The ribosomal subunit interface protein from the Parcubacteria group poses a problem of mixed chemistry. Its helical surface places a small nonpolar patch of proline, leucine and alanine beside a cluster of glutamates, with lysine and arginine close by. A binder has to cover the patch while accommodating charges of both signs.

Target sequence: MHISIKAQKYQLTPLTEALLEEKLAAPLRLLGEDSERALLEIEIENAPPEGRSSEPCRLVARLIVNGDVFRAEAVKPTPESAADKVRSELEAEIRHSRGRAHKLWKRGRAAVKDMLRFGR

Starting minibinder, 67 residues: MVERAAELVYKFKRGRLTAAERAELDRIFADWRRRAGPDLPDDERNLPPEQAKMRAIFRAYQRYRAQ

Modelled complex:
């Protein structure tokens, strides 16, 4: 697993960097064995050029695995809260992708059944 | 304690961790592991904030050691 963080405009503290890595690696747990080959790209912008620490933080994460790309973005008051939101959205996207595959399998069976039943 | 561990791990990443600082970091992690116990929830939102932070720092340290 590779994690890459690009911080724009402002450097992250060591604690913040570790926290972002931990939070945004959590969705990999849903990937099982594929997590070893996953790439997690993180881009974070903590403030506008005038540099107020209370300015919104924008965080974008891309999780790349087996040709799939899961992307989420959040704008929040802190890097930690942005990471929490992005992590939740990445997890939802992974689950939705797996649920879509499962749902399509079920829907395909039902659709074939309905087609055969009604004849047109 | 969390801030000190983060500082020491950052020094390690930069190749600037002294032997005394390494011993301090090892003690911090040993104390944390003893207090946390063997089974921590995977979701850090179910952990006390200090434990979640310390686990994040410990895992970052492990990644940097592997590089």
């Amino acid at each position: 697993m590779h994690i890459s963080i690009k911080a724009q405009k402002y450097q992250l503290t060591p604690l913040t960097e570790a926290l972002l890595e931990e939070k945004l690696a959590a969705p990999l747990r849903l990937l099982g064995e594929d997590s070893e080959r996953a790439l997690l790209e993180i881009e974070i912008e903590n403030a506008p050029p005038e540099g107020r620490s209370s300015e919104p933080c924008r965080l974008v994460a891309r999780l790349i695995v087996n040709g799939d790309v899961f992307r989420a973005e959040a704008v929040k008051p802190t890097p930690e809260s942005a990471a929490d939101k992005v992590r939740s959205e990445l997890e939802a996207e992974i689950r939705h992708s797996r649920g879509r595959a499962h749902k399509l399998w079920k829907r395909g069976r039902a659709a074939v059944k309905d087609m055969l039943r009604f004849g047109r | 304690m969390v801030e000190r561990a983060a500082e020491l791990v950052y020094k390690f990443k930069r190749g600037r961790l002294t032997a005394a600082e390494r011993a301090e970091l090892d003690r911090i992690f040993a104390d944390w592991r003893r207090r946390a116990g063997p089974d921590l929830p995977d979701d850090e939102r179910n952990l006390p904030p200090e434990q979640a932070k310390m686990r994040a720092i410990f895992r970052a340290y492990q990644r940097y050691r592997a590089q």

All structures and outcomes here are computed from models of the interface, and none is measured. Each trial alters the best design so far, called the reference.

## Trial 1: Arg55Lys

Arg55Lys, in binder helix 3, is computed to be neutral and is not kept. Arginine forms a salt bridge with target Glu22, whereas lysine loses it and sits near the like charge of target Arg29. The bridge apparently contributes little on balance.

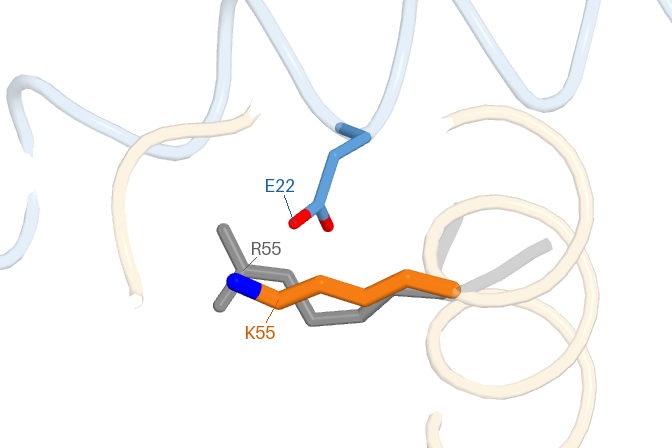
Arg55Lys beside target Glu22, with the old side chain gray, the new one orange and the target residue blue. Throughout, dashed lines are the polar contacts of just the one model drawn; the discussion ignores those that don't recur across predictions.

## Trial 2: Asp42Gln

Asp42Gln performs about as well as the reference in silico, so aspartate stays. This binder loop residue only grazes target Arg29. The longer, uncharged glutamine rests against it, but binder Lys53 loses contact with target Leu19, and the two changes may cancel.

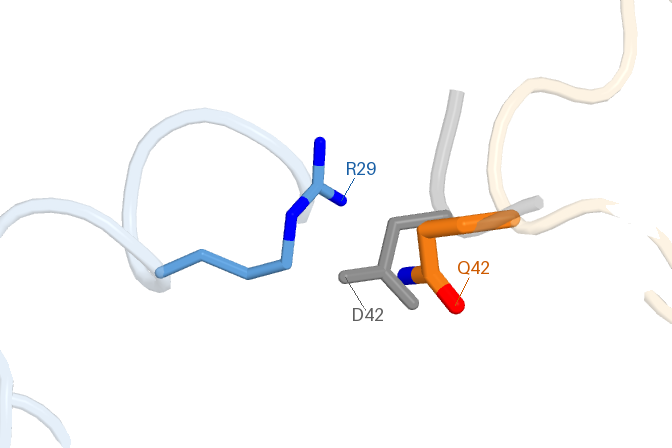
Asp42Gln beside target Arg29.

## Trial 3: Glu44Trp

Glu44Trp is computed to be unfavorable and is dropped. From the binder loop, glutamate pairs with target Lys23 and Arg87, despite the nearby negative charge of target Asp84. The tryptophan variant cannot be placed reliably, plausibly because a bulky, neutral ring can replace neither salt bridge.

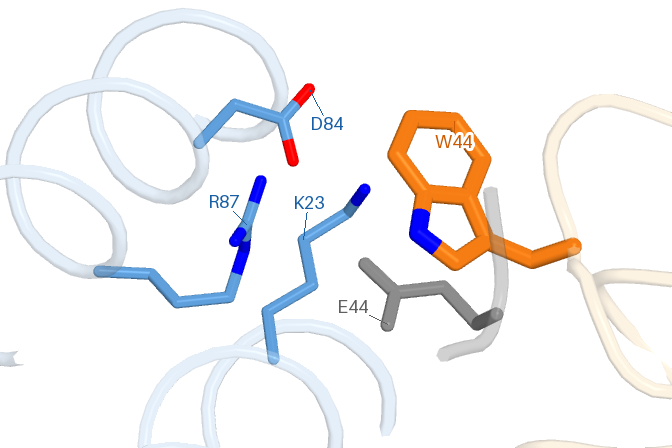
Glu44Trp with target Lys23, Asp84 and Arg87.

## Trial 4: Arg45Glu

Arg45Glu, at the next loop position, underperforms in silico. Arginine lies against target Arg87, so reversing its charge could in principle turn repulsion into attraction. Instead, the binding mode becomes uncertain. The long arginine side chain, which stays, may offer more in contact than it costs in repulsion.

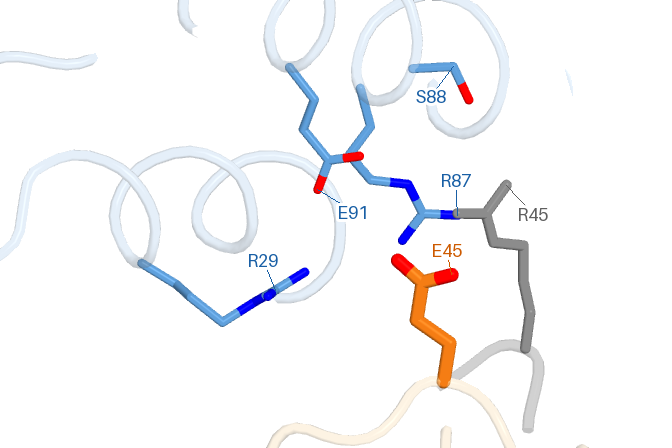
Arg45Glu laid onto the earlier design's pose, with target Arg29, Arg87, Ser88 and Glu91.

## Trial 5: Arg55Leu

Arg55Leu outperforms the reference in silico and is carried forward. The salt bridge from helix 3 to target Glu22 gives way to a glancing contact, while binder Arg45 gains a bridge to target Glu91. Lysine also lost the Glu22 bridge without benefit, so the gain may come from the new Arg45 pairing or from having an uncharged, helix-friendly residue at 55.

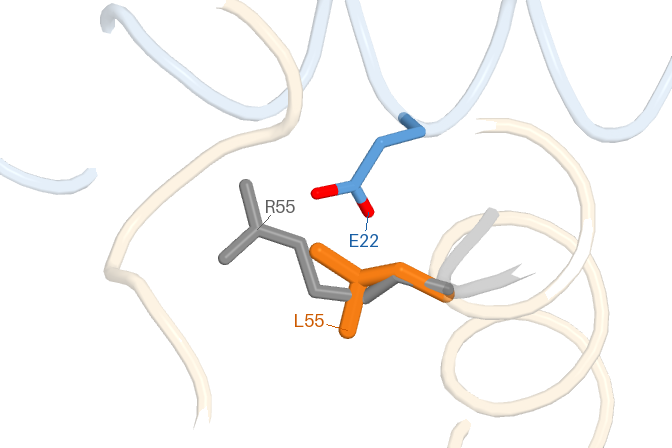
Arg55Leu beside target Glu22.

## Trial 6: Lys53Met

Lys53Met is computed to be strongly unfavorable and is discarded. This helix 3 lysine leans on target Leu15 and Leu19, presumably through its hydrocarbon stem. Methionine ought to suit such neighbors, yet the variant has no dependable placement. The contacts do not explain the loss.

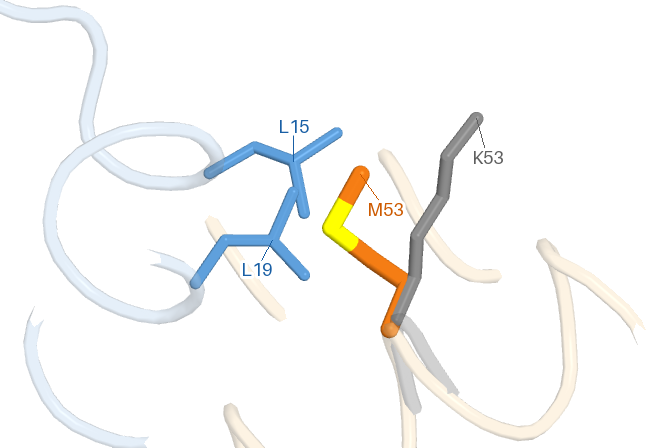
Lys53Met superimposed on the earlier design's pose, with target Leu15 and Leu19.

## Trial 7: Arg45Gln

Arg45Gln underperforms by a wide margin in silico, so arginine remains. In the reference, this loop residue both lies along target Arg87 and pairs with target Glu91. With glutamine, the docking is uncertain. Both replacements tried here are shorter and lack the positive charge, suggesting that reach, charge or both matter.

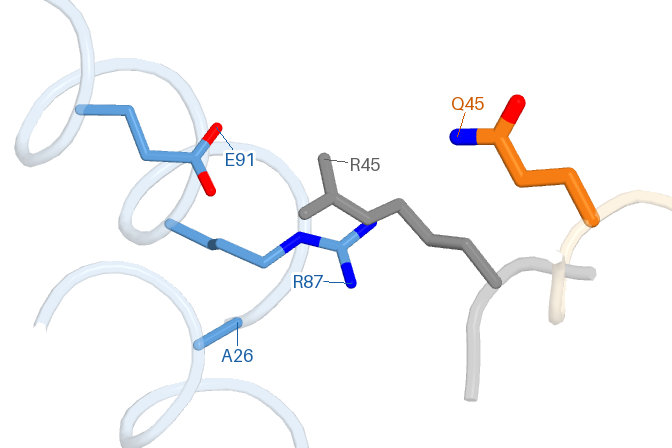
Arg45Gln with target Ala26, Arg87 and Glu91.

## Trial 8: Glu44Asp

Glu44Asp is computed to be favorable and joins the reference. Aspartate keeps the salt bridges to target Lys23 and Arg87, still near Asp84, but rests against Lys23 instead of Glu22. Target Glu22 gains a contact with binder Arg59 and a salt bridge with binder Arg63. Shortening the loop's acid may leave that glutamate freer to engage helix 3.

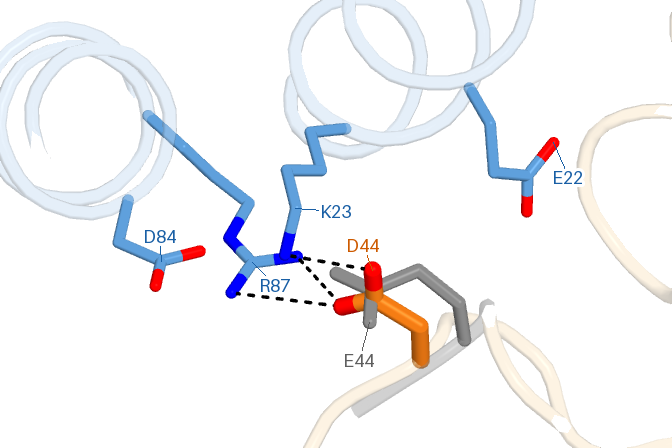
Glu44Asp among target Glu22, Lys23, Asp84 and Arg87.

## Trial 9: Ile57Val

With Ile57Val, the design outperforms the reference in silico and replaces it. Isoleucine in helix 3 sits against target Leu15, while valine, one carbon smaller, only brushes Leu15 and Ala18. Lighter contact does not itself explain a gain, though less bulk may let the helix seat more comfortably.

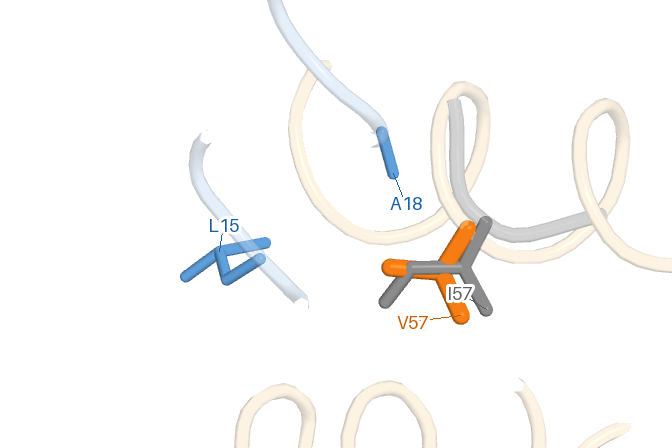
Ile57Val facing target Leu15 and Ala18.

## Trial 10: Ala56Leu

Ala56Leu, also in helix 3, is computed to be favorable and is kept. Alanine touches target Ala18, Leu19 and Glu22, whereas leucine spans Leu19, Glu22 and Lys23, probably covering the hydrocarbon parts of the charged pair.

Elsewhere, binder Lys13 gains a salt bridge to target Glu21, and binder Ala60 meets target Glu22. Binder Asp42 loses its backbone hydrogen bond and packing with target Arg29, and binder Asp43 leaves target Ala26. Better helix contact seems to outweigh these losses in the loop.

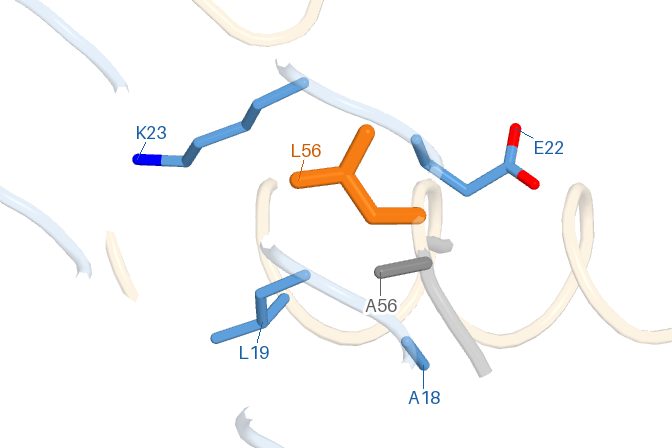
Ala56Leu with target Ala18, Leu19, Glu22 and Lys23.

## Trial 11: Ala60Asp

Ala60Asp underperforms severely in silico and is dropped. The small helix 3 alanine lies against target Glu22, where aspartate would bring two negative charges together. That repulsion may be why the binder adopts a different pose, with Asp60 against target Ile64.

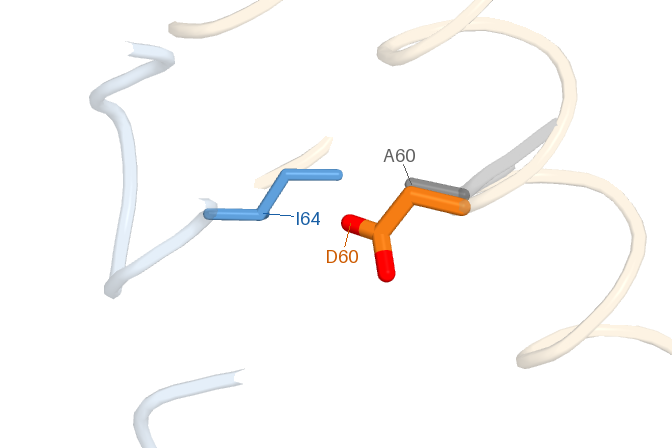
Ala60Asp near target Ile64, with the old binder laid onto the new pose.

## Trial 12: Asp44Glu

The reversion Asp44Glu is computed to make little difference, and aspartate stays. In the current reference, this loop aspartate pairs only with target Arg87. Glutamate also reaches target Lys23 but approaches the like charge of Asp84, perhaps an even trade. The earlier advantage of aspartate seems to depend on the surrounding residues.

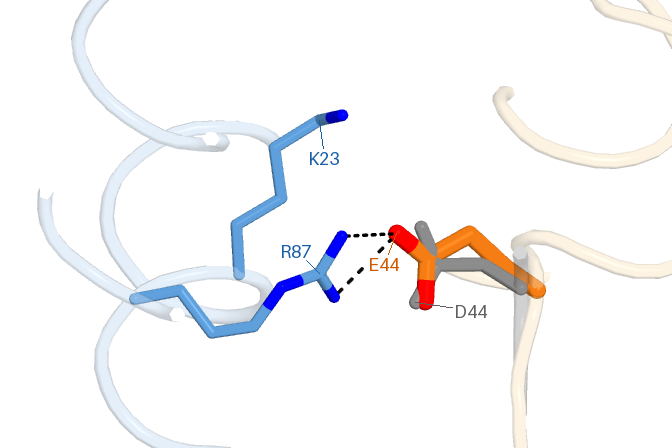
Asp44Glu with target Lys23 and Arg87.

## Trial 13: Gln51Leu

Gln51Leu roughly matches the reference in silico and is not adopted. Neither side chain makes a persistent contact with the target, which probably explains why this helix 3 position accepts both polar and nonpolar residues.

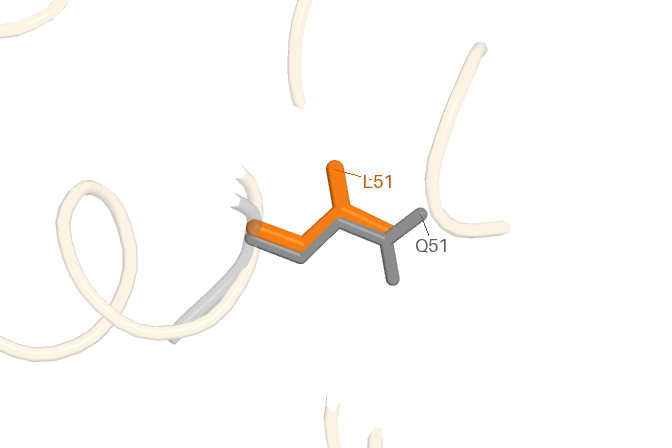
Gln51Leu, with no target residue close enough to be drawn.

## Trial 14: Val57Leu

Val57Leu is computed to be highly unfavorable, leaving valine in place. Where valine skims target Leu15 and Ala18, leucine makes fuller contact with Leu15, and binder Ala6 in helix 1 loses target Pro14. The larger residue may act as a wedge, consistent with the earlier gain from trimming isoleucine.

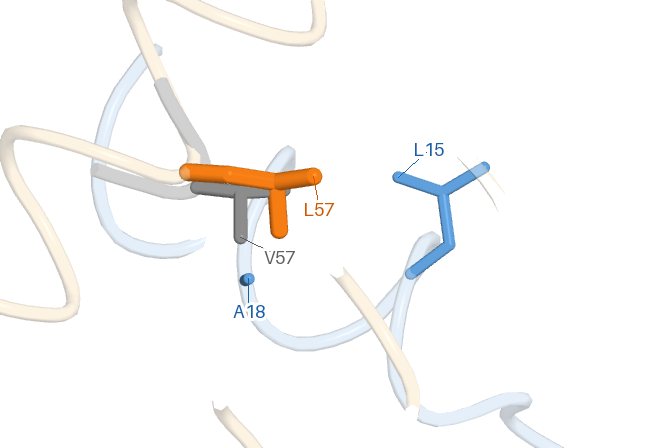
Val57Leu facing target Leu15 and Ala18.

## Trial 15: Lys13Phe

In silico, Lys13Phe greatly underperforms the reference and is set aside. Lysine in binder helix 1 bridges target Glu17 and Glu21. Phenylalanine offers these acids no countercharge, a likely reason the variant finds no well-defined position on the target.

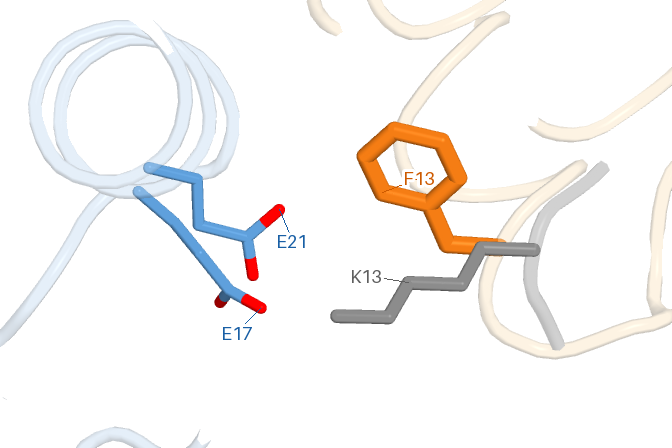
Lys13Phe laid onto the earlier design's pose, with target Glu17 and Glu21.

## Trial 16: Arg59Ser

Arg59Ser is computed to be very unfavorable and is not kept. The helix 3 arginine rests on target Glu22, albeit near target Arg29. With serine, the binder docks differently and residue 59 meets target Trp105. Losing a long, positive side chain beside Glu22 may undermine the original arrangement.

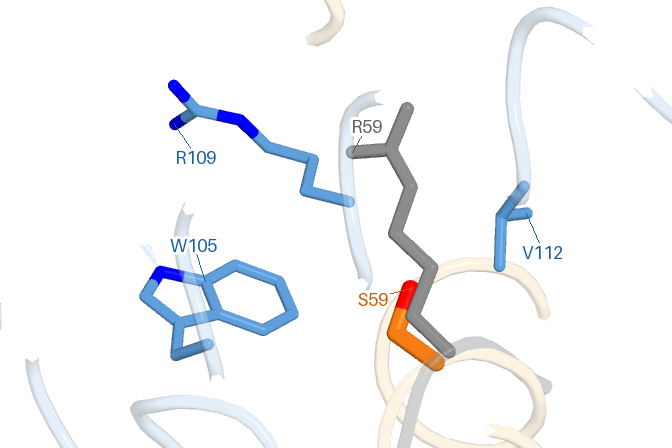
Arg59Ser with target Trp105, Arg109 and Val112, the old binder laid onto the new pose.

## Trial 17: Arg63Tyr

Arg63Tyr underperforms sharply in silico, and the reference stands. From helix 3, arginine forms salt bridges with target Glu21 and Glu22. Tyrosine can donate a hydrogen bond but cannot balance their charge, which may be why the modelled complex becomes unreliable.

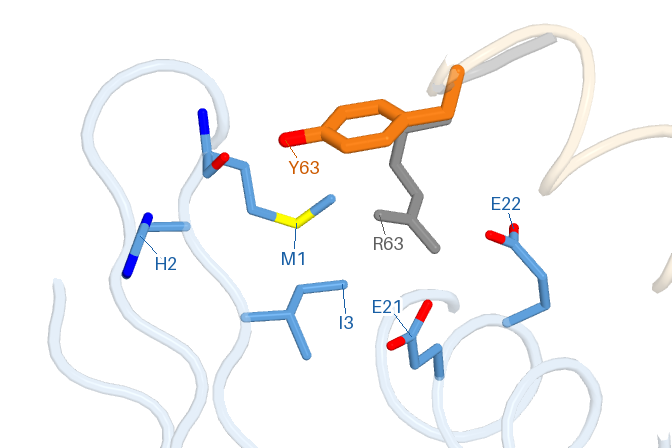
Arg63Tyr overlaid on the earlier design's pose, with target Met1, His2, Ile3, Glu21 and Glu22.

## What the target asks of a binder

The best design carries Glu44Asp + Arg55Leu + Ala56Leu + Ile57Val. It far outperforms the starting design in silico, and its interface is predicted with confidence.

Final sequence: MVERAAELVYKFKRGRLTAAERAELDRIFADWRRRAGPDLPDDDRNLPPEQAKMLLVFRAYQRYRAQ

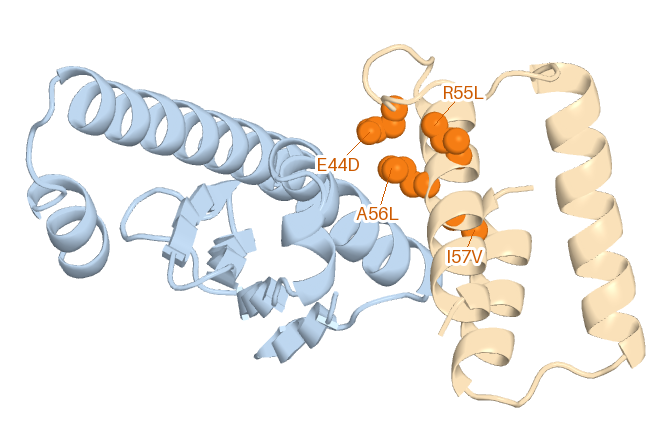
The final complex, with the target pale blue, the binder pale orange and side chains that differ from the start as orange spheres.

The predictions favor positive side chains facing the target's Glu17, Glu21 and Glu22. Binder Lys13 and Arg63 supply the salt bridges, Arg59 lies against Glu22, and Tyr64 adds a hydrogen bond to Glu21. In the binder loop, they favor an acid at 44 for target Arg87, with either length serving in the final context, and arginine at 45 to lie along Arg87 and reach target Glu91.

Over the nonpolar patch, the models favor carefully matched sizes. Binder Val2, Ala6 and Tyr10, none of them varied, cover target Pro14 and Leu15, while binder Lys53 and Leu56 cover target Leu19. Leucine is preferred at binder positions 55 and 56, but the smaller valine does best at 57, and alanine fits at 60.

The predictions argue against extra bulk at binder position 57, an acid at 60 beside target Glu22, and trading the charged residues at 13, 44, 45, 53, 59 or 63 for neutral ones like those tried, even where a like charge or a nonpolar neighbor seems to invite the change.